# Substitutions in an antibody Fv directed at the ETV6 PNT domain

The target was the PNT domain of transcription factor ETV6 from *Bos taurus*.

Target sequence: ALRMEEDSIRLPAHLRLQPMFWSRDDVAQWLKWAENEFSLRPIDSNTFEMNGKALLLLTKEDFRYRSPHSGDVLYELLQHILKQR

Starting Fv, numbered sequentially along each chain: VH: EVQLLESGGGLVQPGGSLRLSCAASGFTFSSYGMSWVRQAPGKGLEWVSSINNDSSTIYYADSVKGRFTISRDNSKNTLYLQMNSLRAEDTAVYYCARGSDWRPSSGKSMEVWGQGTTVTVSS VL: QAVLTQPASLSASPGASASLTCTLRSGIGVRFKNIYWYQQKPGSPPQYLLRYITDSEKQQGSGVPSRFSGSKDASANAGILLISGLQSEDEADYYCMINHSNGRVFGGGTKLTVL

Predicted structure:
Amino acid sequence: ALRMEEDSIRLPAHLRLQPMFWSRDDVAQWLKWAENEFSLRPIDSNTFEMNGKALLLLTKEDFRYRSPHSGDVLYELLQHILKQR
Amino acid sequence: EVQLLESGGGLVQPGGSLRLSCAASGFTFSSYGMSWVRQAPGKGLEWVSSINNDSSTIYYADSVKGRFTISRDNSKNTLYLQMNSLRAEDTAVYYCARGSDWRPSSGKSMEVWGQGTTVTVSS
Amino acid sequence: QAVLTQPASLSASPGASASLTCTLRSGIGVRFKNIYWYQQKPGSPPQYLLRYITDSEKQQGSGVPSRFSGSKDASANAGILLISGLQSEDEADYYCMINHSNGRVFGGGTKLTVL
């Protein structure tokens, strides 16, 4: 239990909805959180102007194209979040 | 030129106190998160504490919680470490370190280091 | 259980490559960790070398030669510092660091000897 908690990704409380239910603003807040949490290069808030449903339709290549530095990390993080639920 | 200069180290008895200072120059100090890292003689690096640019976020290693207090005075470009209830295992060189350029406000990295100041806790 | 484990020592010849590992404790995955690397020569403070998450999300320290690079071995749950074209001045102690549980955790360090 403690080891699983140490390895777990812990989203801020306001983002603990399933990603399918994230609003456009929720997606923007997720990007800001990820940038800070994982000390990523700055992510332009305009990179993913969409809701969670649209975000879930994007491929890894789409993430890479939109965010060349952080796209792979963001894609894998989203997959990880979906898997935890 | 970015420079960090620690001072305030010395010999102190167990249970005593010291305050370390780190004078910063060559960058906008108030924009950067800062850290203290120590190294006991012949040992590795041990993170002690970090503080963000405006002092709103502060973290301590478990080994120093309740005994050490990190603070900063942005008007004097100075970082501080107040060390109370000192123990022999606190004997170390204490380094001041500055965070990253691309996320300067956070104390999550140590990208520029000072020369260190030596603290010896001995009876 | 140490959070990060590094071998205590490693030897390699001039001109060769050295691969320094930083293994995370079981239960802490390497996948999303920003792995920071530092070099320390005797009598000197540490120097920042680089950080690595992925090949696209990494950063080289100012003035750090490109022969220093980061990577990860997912099957070993480890970060890796590769030093190619070893030079005598690369003889030093090397530390990895991660952010973990709102703290910063260093590995125990590896003493690299260039023979």

All structures and outcomes described here were predicted by a model rather than measured, and real binding may differ.

## Heavy-chain Arg103→Asn

Heavy-chain Arg103→Asn, in CDR-H3, came out level in the prediction with the starting design, which remained the reference. Arginine had formed a salt bridge with target Glu35, hydrogen-bonded to Asn36 and rested against Ser39, whereas the shorter asparagine only grazed them. New contacts may have offset the loss: heavy-chain Trp102 met target Arg41 and Pro42, and heavy-chain Lys108 paired with target Glu37.

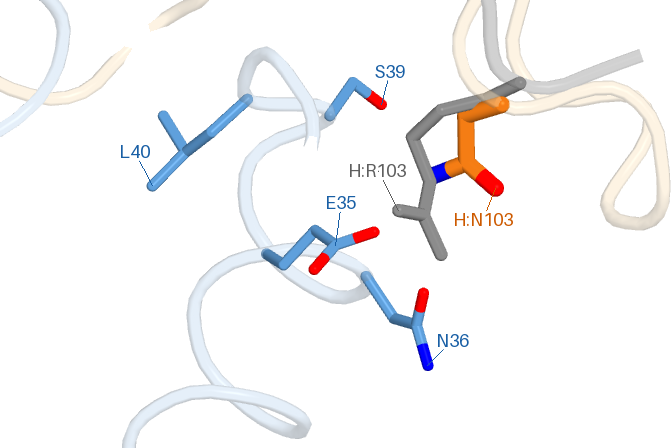
Heavy-chain Arg103→Asn, with the old side chain in gray, the new one in orange and target Glu35, Asn36, Ser39 and Leu40 in blue. These views use one predicted model apiece and draw its polar contacts as dashes; some don't hold up in repeat predictions, and the text doesn't count them.

## Heavy-chain Lys108→Ala

Heavy-chain Lys108→Ala, also in CDR-H3, was computed to be unfavorable. Lysine had hydrogen-bonded to the backbone of target Asn36, while alanine made no lasting contact, and heavy-chain Arg103 lost some of its hold on the same stretch. Heavy-chain Ser105 gained hydrogen bonds to target Asn36 and Ser39, apparently without making up the difference.

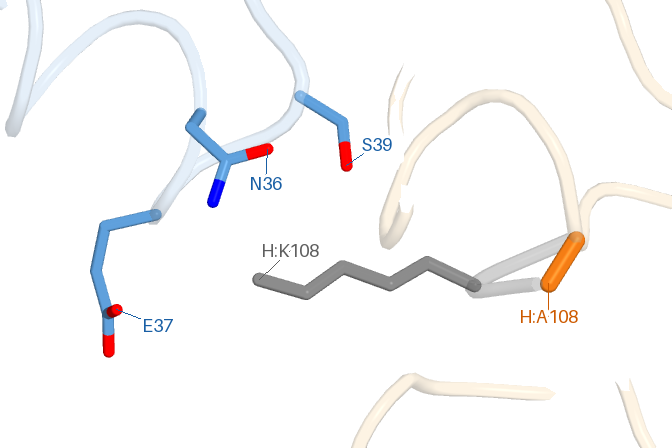
Heavy-chain Lys108→Ala beside target Asn36, Glu37 and Ser39.

## Heavy-chain Arg103→Gln + light-chain Ser101→Arg

Heavy-chain Arg103→Gln + light-chain Ser101→Arg left predicted binding essentially unchanged. Glutamine traded the salt bridge with target Glu35 for hydrogen bonds to the backbone of Glu35 and Leu40. In CDR-L3, where serine had made no stable contact, the new arginine formed a salt bridge with target Glu6. The effects may have cancelled or may both have been small, and neither substitution was kept.

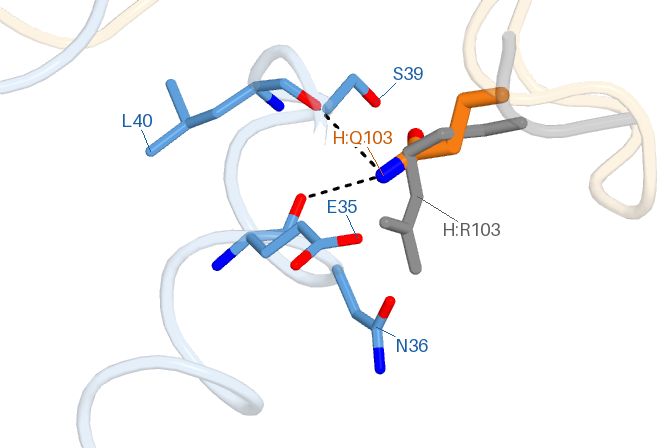
Heavy-chain Arg103→Gln with target Glu35, Asn36, Ser39 and Leu40.

## Light-chain Asn34→Met + Thr54→Ser

The light-chain Asn34→Met + Thr54→Ser mutant outperformed the reference in silico and replaced it. In CDR-L1, asparagine's hydrogen bonds to the backbone of target Phe38 and Ser39 gave way to methionine packing against Ser39. In CDR-L2, serine brushed target Val73 much as threonine had.

Nearby, light-chain Ile53 settled against target Leu40 and Val73, heavy-chain Trp102 met target Arg41, and light-chain Arg51 no longer lay close to that like-charged residue. Better nonpolar packing and less repulsion plausibly explained the gain, although neither substitution could be credited alone.

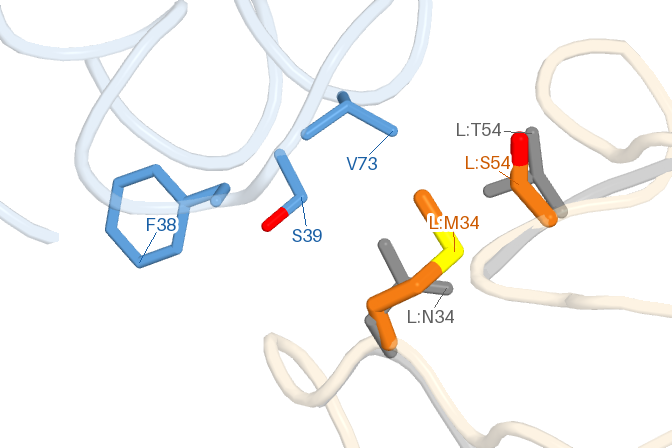
Light-chain Asn34→Met + Thr54→Ser with target Phe38, Ser39 and Val73.

## Light-chain Gly27→Tyr

Light-chain Gly27→Tyr, in CDR-L1, was computed to be neutral and was not retained. Glycine had only skimmed target Glu5 and Glu6, whereas tyrosine lay against Glu6 and made main-chain hydrogen bonds with Glu6 and Asp7. Heavy-chain Trp102 exchanged its contact with target Arg41 for hydrogen bonds to the neighboring backbone. Extra contacts with the target's possibly flexible N-terminal loop seemed to be worth little.

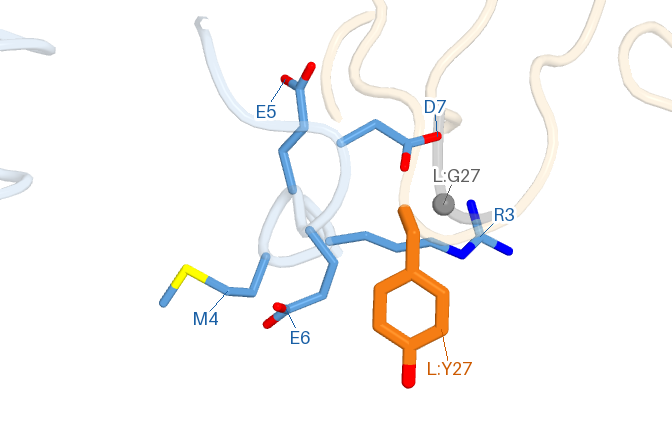
Light-chain Gly27→Tyr alongside target Arg3, Met4, Glu5, Glu6 and Asp7.

## Light-chain Ile28→Lys

Predicted binding was weaker with light-chain Ile28→Lys. This CDR-L1 isoleucine had made no persistent target contact, and lysine came only to the edge of target Asp7, without forming a salt bridge. Light-chain Arg51 again approached target Arg41. The isoleucine may have supported the loop's shape from within, a role poorly suited to a charged side chain.

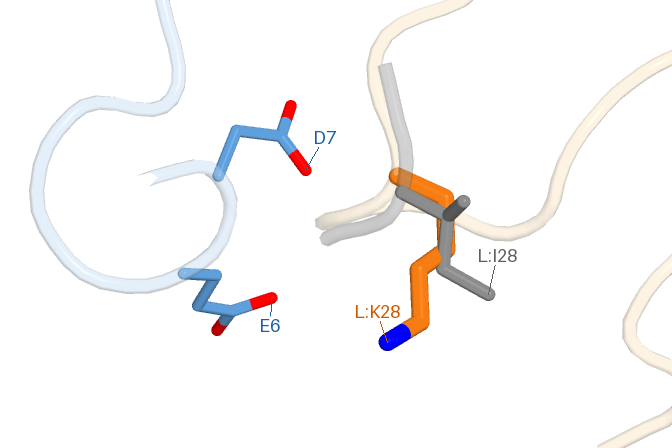
Light-chain Ile28→Lys near target Glu6 and Asp7.

## Heavy-chain Lys108→Leu + light-chain Ser54→Val

Heavy-chain Lys108→Leu + light-chain Ser54→Val came out behind in the prediction. Leucine could not supply lysine's hydrogen bond to the backbone of target Asn36. Heavy-chain Pro104, Ser105 and Ser106 engaged that residue instead, while heavy-chain Arg103 lost contacts with target Glu35 and Asn36. Valine sat more firmly on target Val73 than serine had. Removal of the lysine was the likelier cause, given the alanine mutant, but the substitutions were not tested separately.

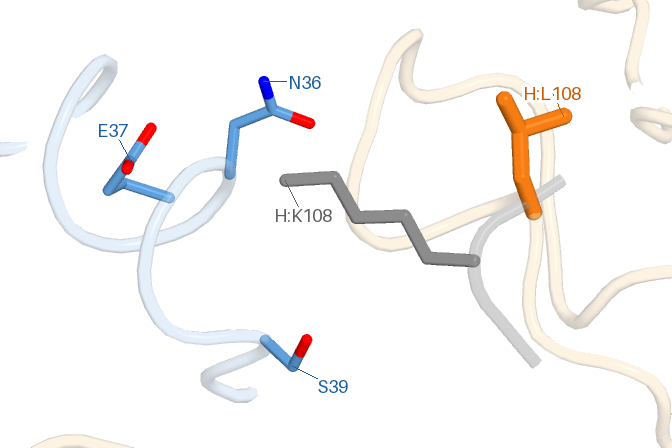
Heavy-chain Lys108→Leu with target Asn36, Glu37 and Ser39.

## Light-chain Ile53→Leu

Light-chain Ile53→Leu, in CDR-L2, underperformed in silico. Isoleucine had spanned target Leu40 and Val73, but leucine reached only Val73, and light-chain Glu57 lost its packing against target His69. New hydrogen bonds from heavy-chain Trp102 to the target backbone did not compensate. Because the two side chains are isomers, the result suggested that branching mattered here as well as hydrophobicity.

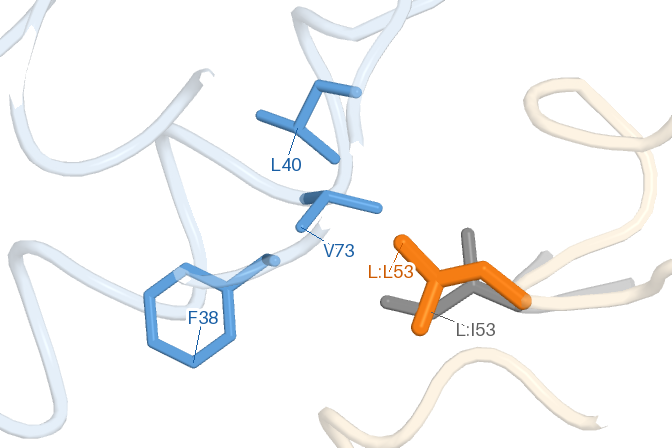
Light-chain Ile53→Leu facing target Phe38, Leu40 and Val73.

## Heavy-chain Trp102→Tyr

Heavy-chain Trp102→Tyr, in CDR-H3, performed about as well as the reference in silico and was not adopted. Tryptophan had covered target Arg41 and Pro42, whereas the smaller ring kept only Arg41. Light-chain Ile53 lost contact with target Leu40, while other binder residues gained contacts with target Leu2, Met4 and Glu37. Either aromatic ring appeared adequate against the arginine.

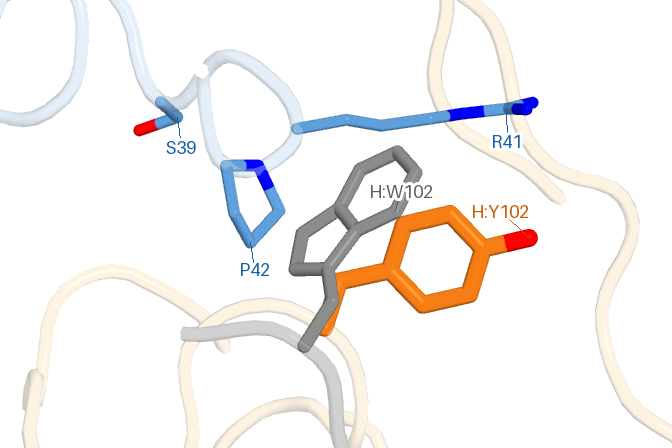
Heavy-chain Trp102→Tyr with target Ser39, Arg41 and Pro42.

## Light-chain Ile53→Trp

With light-chain Ile53→Trp, predicted binding was much weaker. Tryptophan kept the contact with target Val73 but lay against Phe38 in place of Leu40. Light-chain Phe32 lost its own packing on target Phe38, light-chain Met34 left target Ser39, and heavy-chain Trp102 left target Arg41. The bulky indole probably crowded a closely fitted patch and displaced its neighbors.

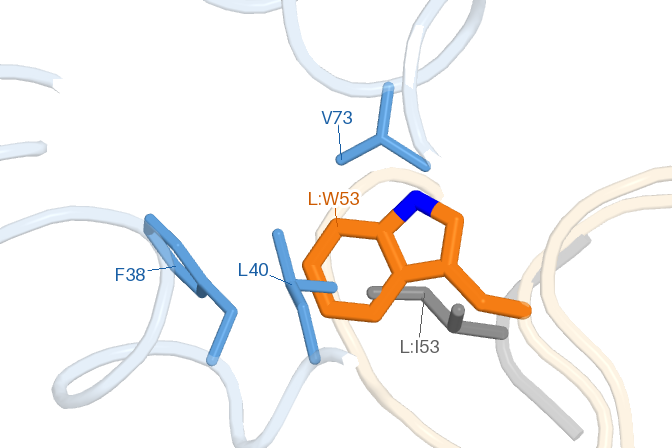
Light-chain Ile53→Trp facing target Phe38, Leu40 and Val73.

## Light-chain Arg31→Met

Light-chain Arg31→Met, in CDR-L1, made no appreciable difference to the prediction, so the arginine stayed. Its salt bridge with target Glu76 was replaced by methionine packing on the same residue, and light-chain Arg25 gained a salt bridge with target Glu6. The charge pairing with Glu76 therefore seemed replaceable.

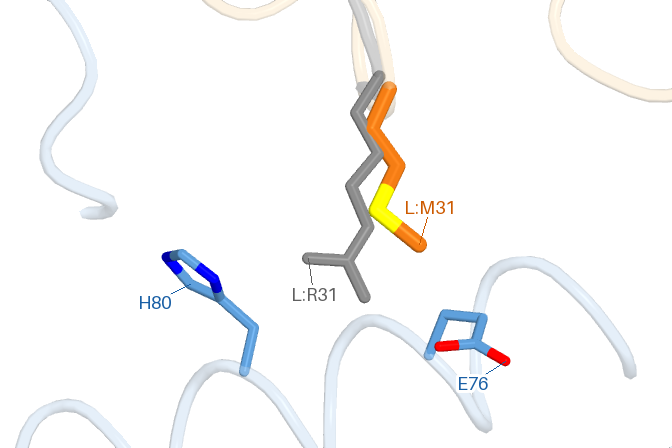
Light-chain Arg31→Met beside target Glu76 and His80.

## Heavy-chain Arg103→Asn, revisited

Heavy-chain Arg103→Asn, now made alongside light-chain Met34 and Ser54, came out slightly ahead in the prediction and became the reference. Arginine's salt bridge with target Glu35 and its contacts with Asn36 and Ser39 dwindled to a glancing touch on Glu35, while light-chain Glu57 gained packing against target Ser70. These changes did not readily explain an improvement. As the same substitution had earlier been neutral, its small benefit may have depended on the background.

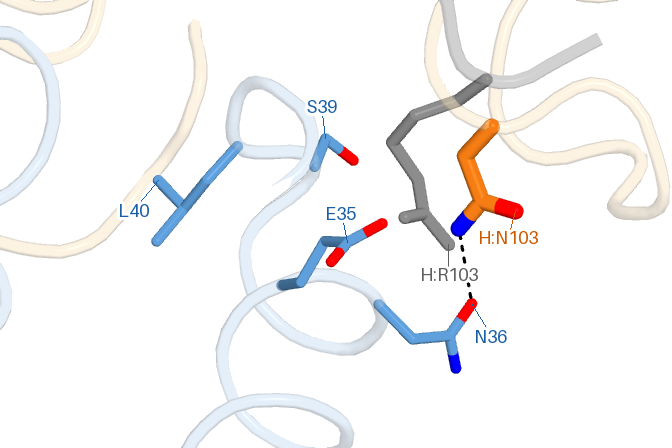
Heavy-chain Arg103→Asn with target Glu35, Asn36, Ser39 and Leu40.

## Heavy-chain Glu111→Val

Heavy-chain Glu111→Val, in CDR-H3, was on a par with the reference in silico and was not carried forward. Neither side chain engaged the target consistently. Changes elsewhere were mixed: light-chain Arg25, for example, paired with target Glu6 but also approached the like-charged Arg3.

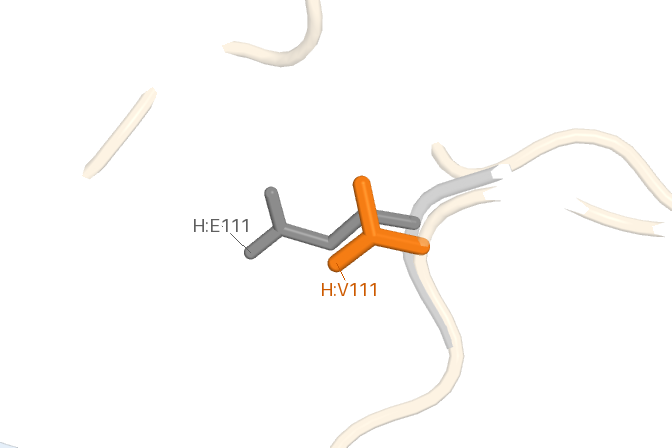
Heavy-chain Glu111→Val, with no target residue near enough to be drawn.

## Heavy-chain Ser100→Asp

Heavy-chain Ser100→Asp, in CDR-H3, was computed to be favorable, and this mutant became the reference. Neither serine nor aspartate held a stable contact with the target, and no contacts changed elsewhere, leaving the gain unexplained. An effect on loop conformation or local charge was possible.

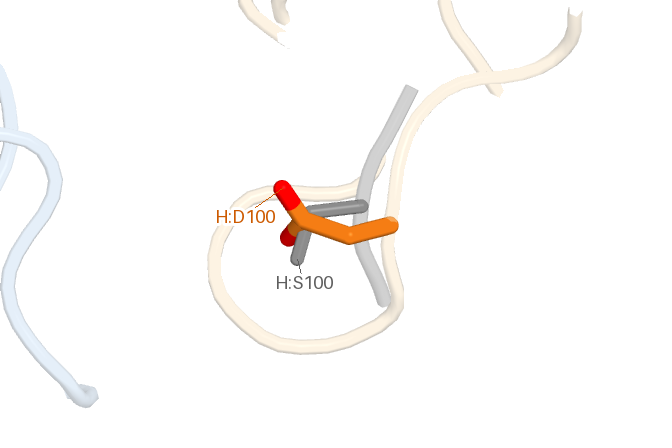
Heavy-chain Ser100→Asp, with no target residue close enough to appear.

## Heavy-chain Lys108→Ser

Heavy-chain Lys108→Ser weakened predicted binding and was not kept. The hydrogen bond to the backbone of target Asn36 disappeared, and serine made only marginal contact with Ser39. Light-chain Arg31 also lost its packing on target Glu6. Polarity alone seemed insufficient at this position without lysine's reach or charge.

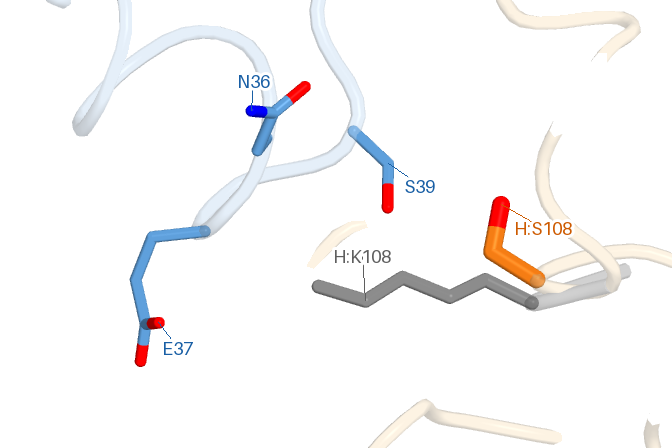
Heavy-chain Lys108→Ser with target Asn36, Glu37 and Ser39.

## Heavy-chain Ser100→Asp + Arg103→Asn + light-chain Asn34→Met + Thr54→Ser

The best design overall combined these four substitutions and came out far ahead of the starting Fv, with a confidently predicted interface.

Final Fv: VH: EVQLLESGGGLVQPGGSLRLSCAASGFTFSSYGMSWVRQAPGKGLEWVSSINNDSSTIYYADSVKGRFTISRDNSKNTLYLQMNSLRAEDTAVYYCARGDDWNPSSGKSMEVWGQGTTVTVSS VL: QAVLTQPASLSASPGASASLTCTLRSGIGVRFKMIYWYQQKPGSPPQYLLRYISDSEKQQGSGVPSRFSGSKDASANAGILLISGLQSEDEADYYCMINHSNGRVFGGGTKLTVL

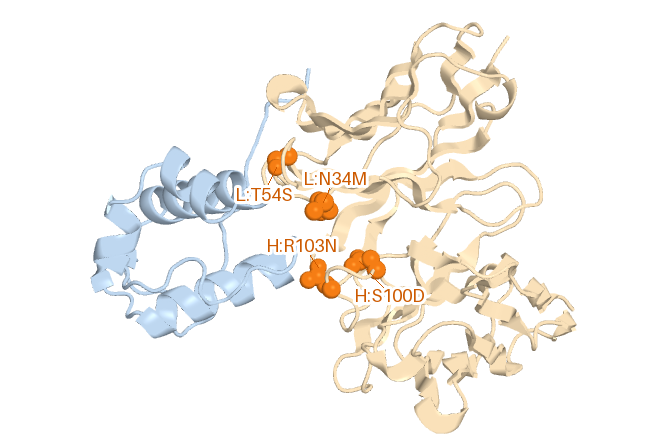
The final complex, with the target in pale blue, the binder in pale orange and the side chains that differ from the start as orange spheres.

## What the predictions favored

The predictions favored closely fitted hydrophobic side chains on the light chain. Ile53 bridged target Leu40 and Val73, Phe32 lay against target Phe38, Glu76, Leu77 and His80, and Met34, introduced together with Ser54, rested on target Ser39. Beside them, light-chain Ser56, Glu57 and Lys58 formed a hydrogen-bond network with target Arg41, His69 and Ser70, and the glutamate added a salt bridge to Arg41. That network and light-chain Phe32 were never varied, so their importance was inferred from contacts alone.

On the heavy chain, the predictions favored a lysine at position 108 reaching the backbone of target Asn36, and accepted either tryptophan or tyrosine at 102 against target Arg41. Aspartate was preferred at 100 despite making no direct contact, and asparagine was at most slightly preferred at 103. Salt bridges to target Glu35 and Glu76 appeared dispensable, and added contacts with the target's N-terminal loop brought no evident gain.

The changes to avoid, by these predictions, were replacing heavy-chain Lys108, placing lysine at light-chain position 28, and altering the branching of light-chain Ile53 or, above all, enlarging it to tryptophan.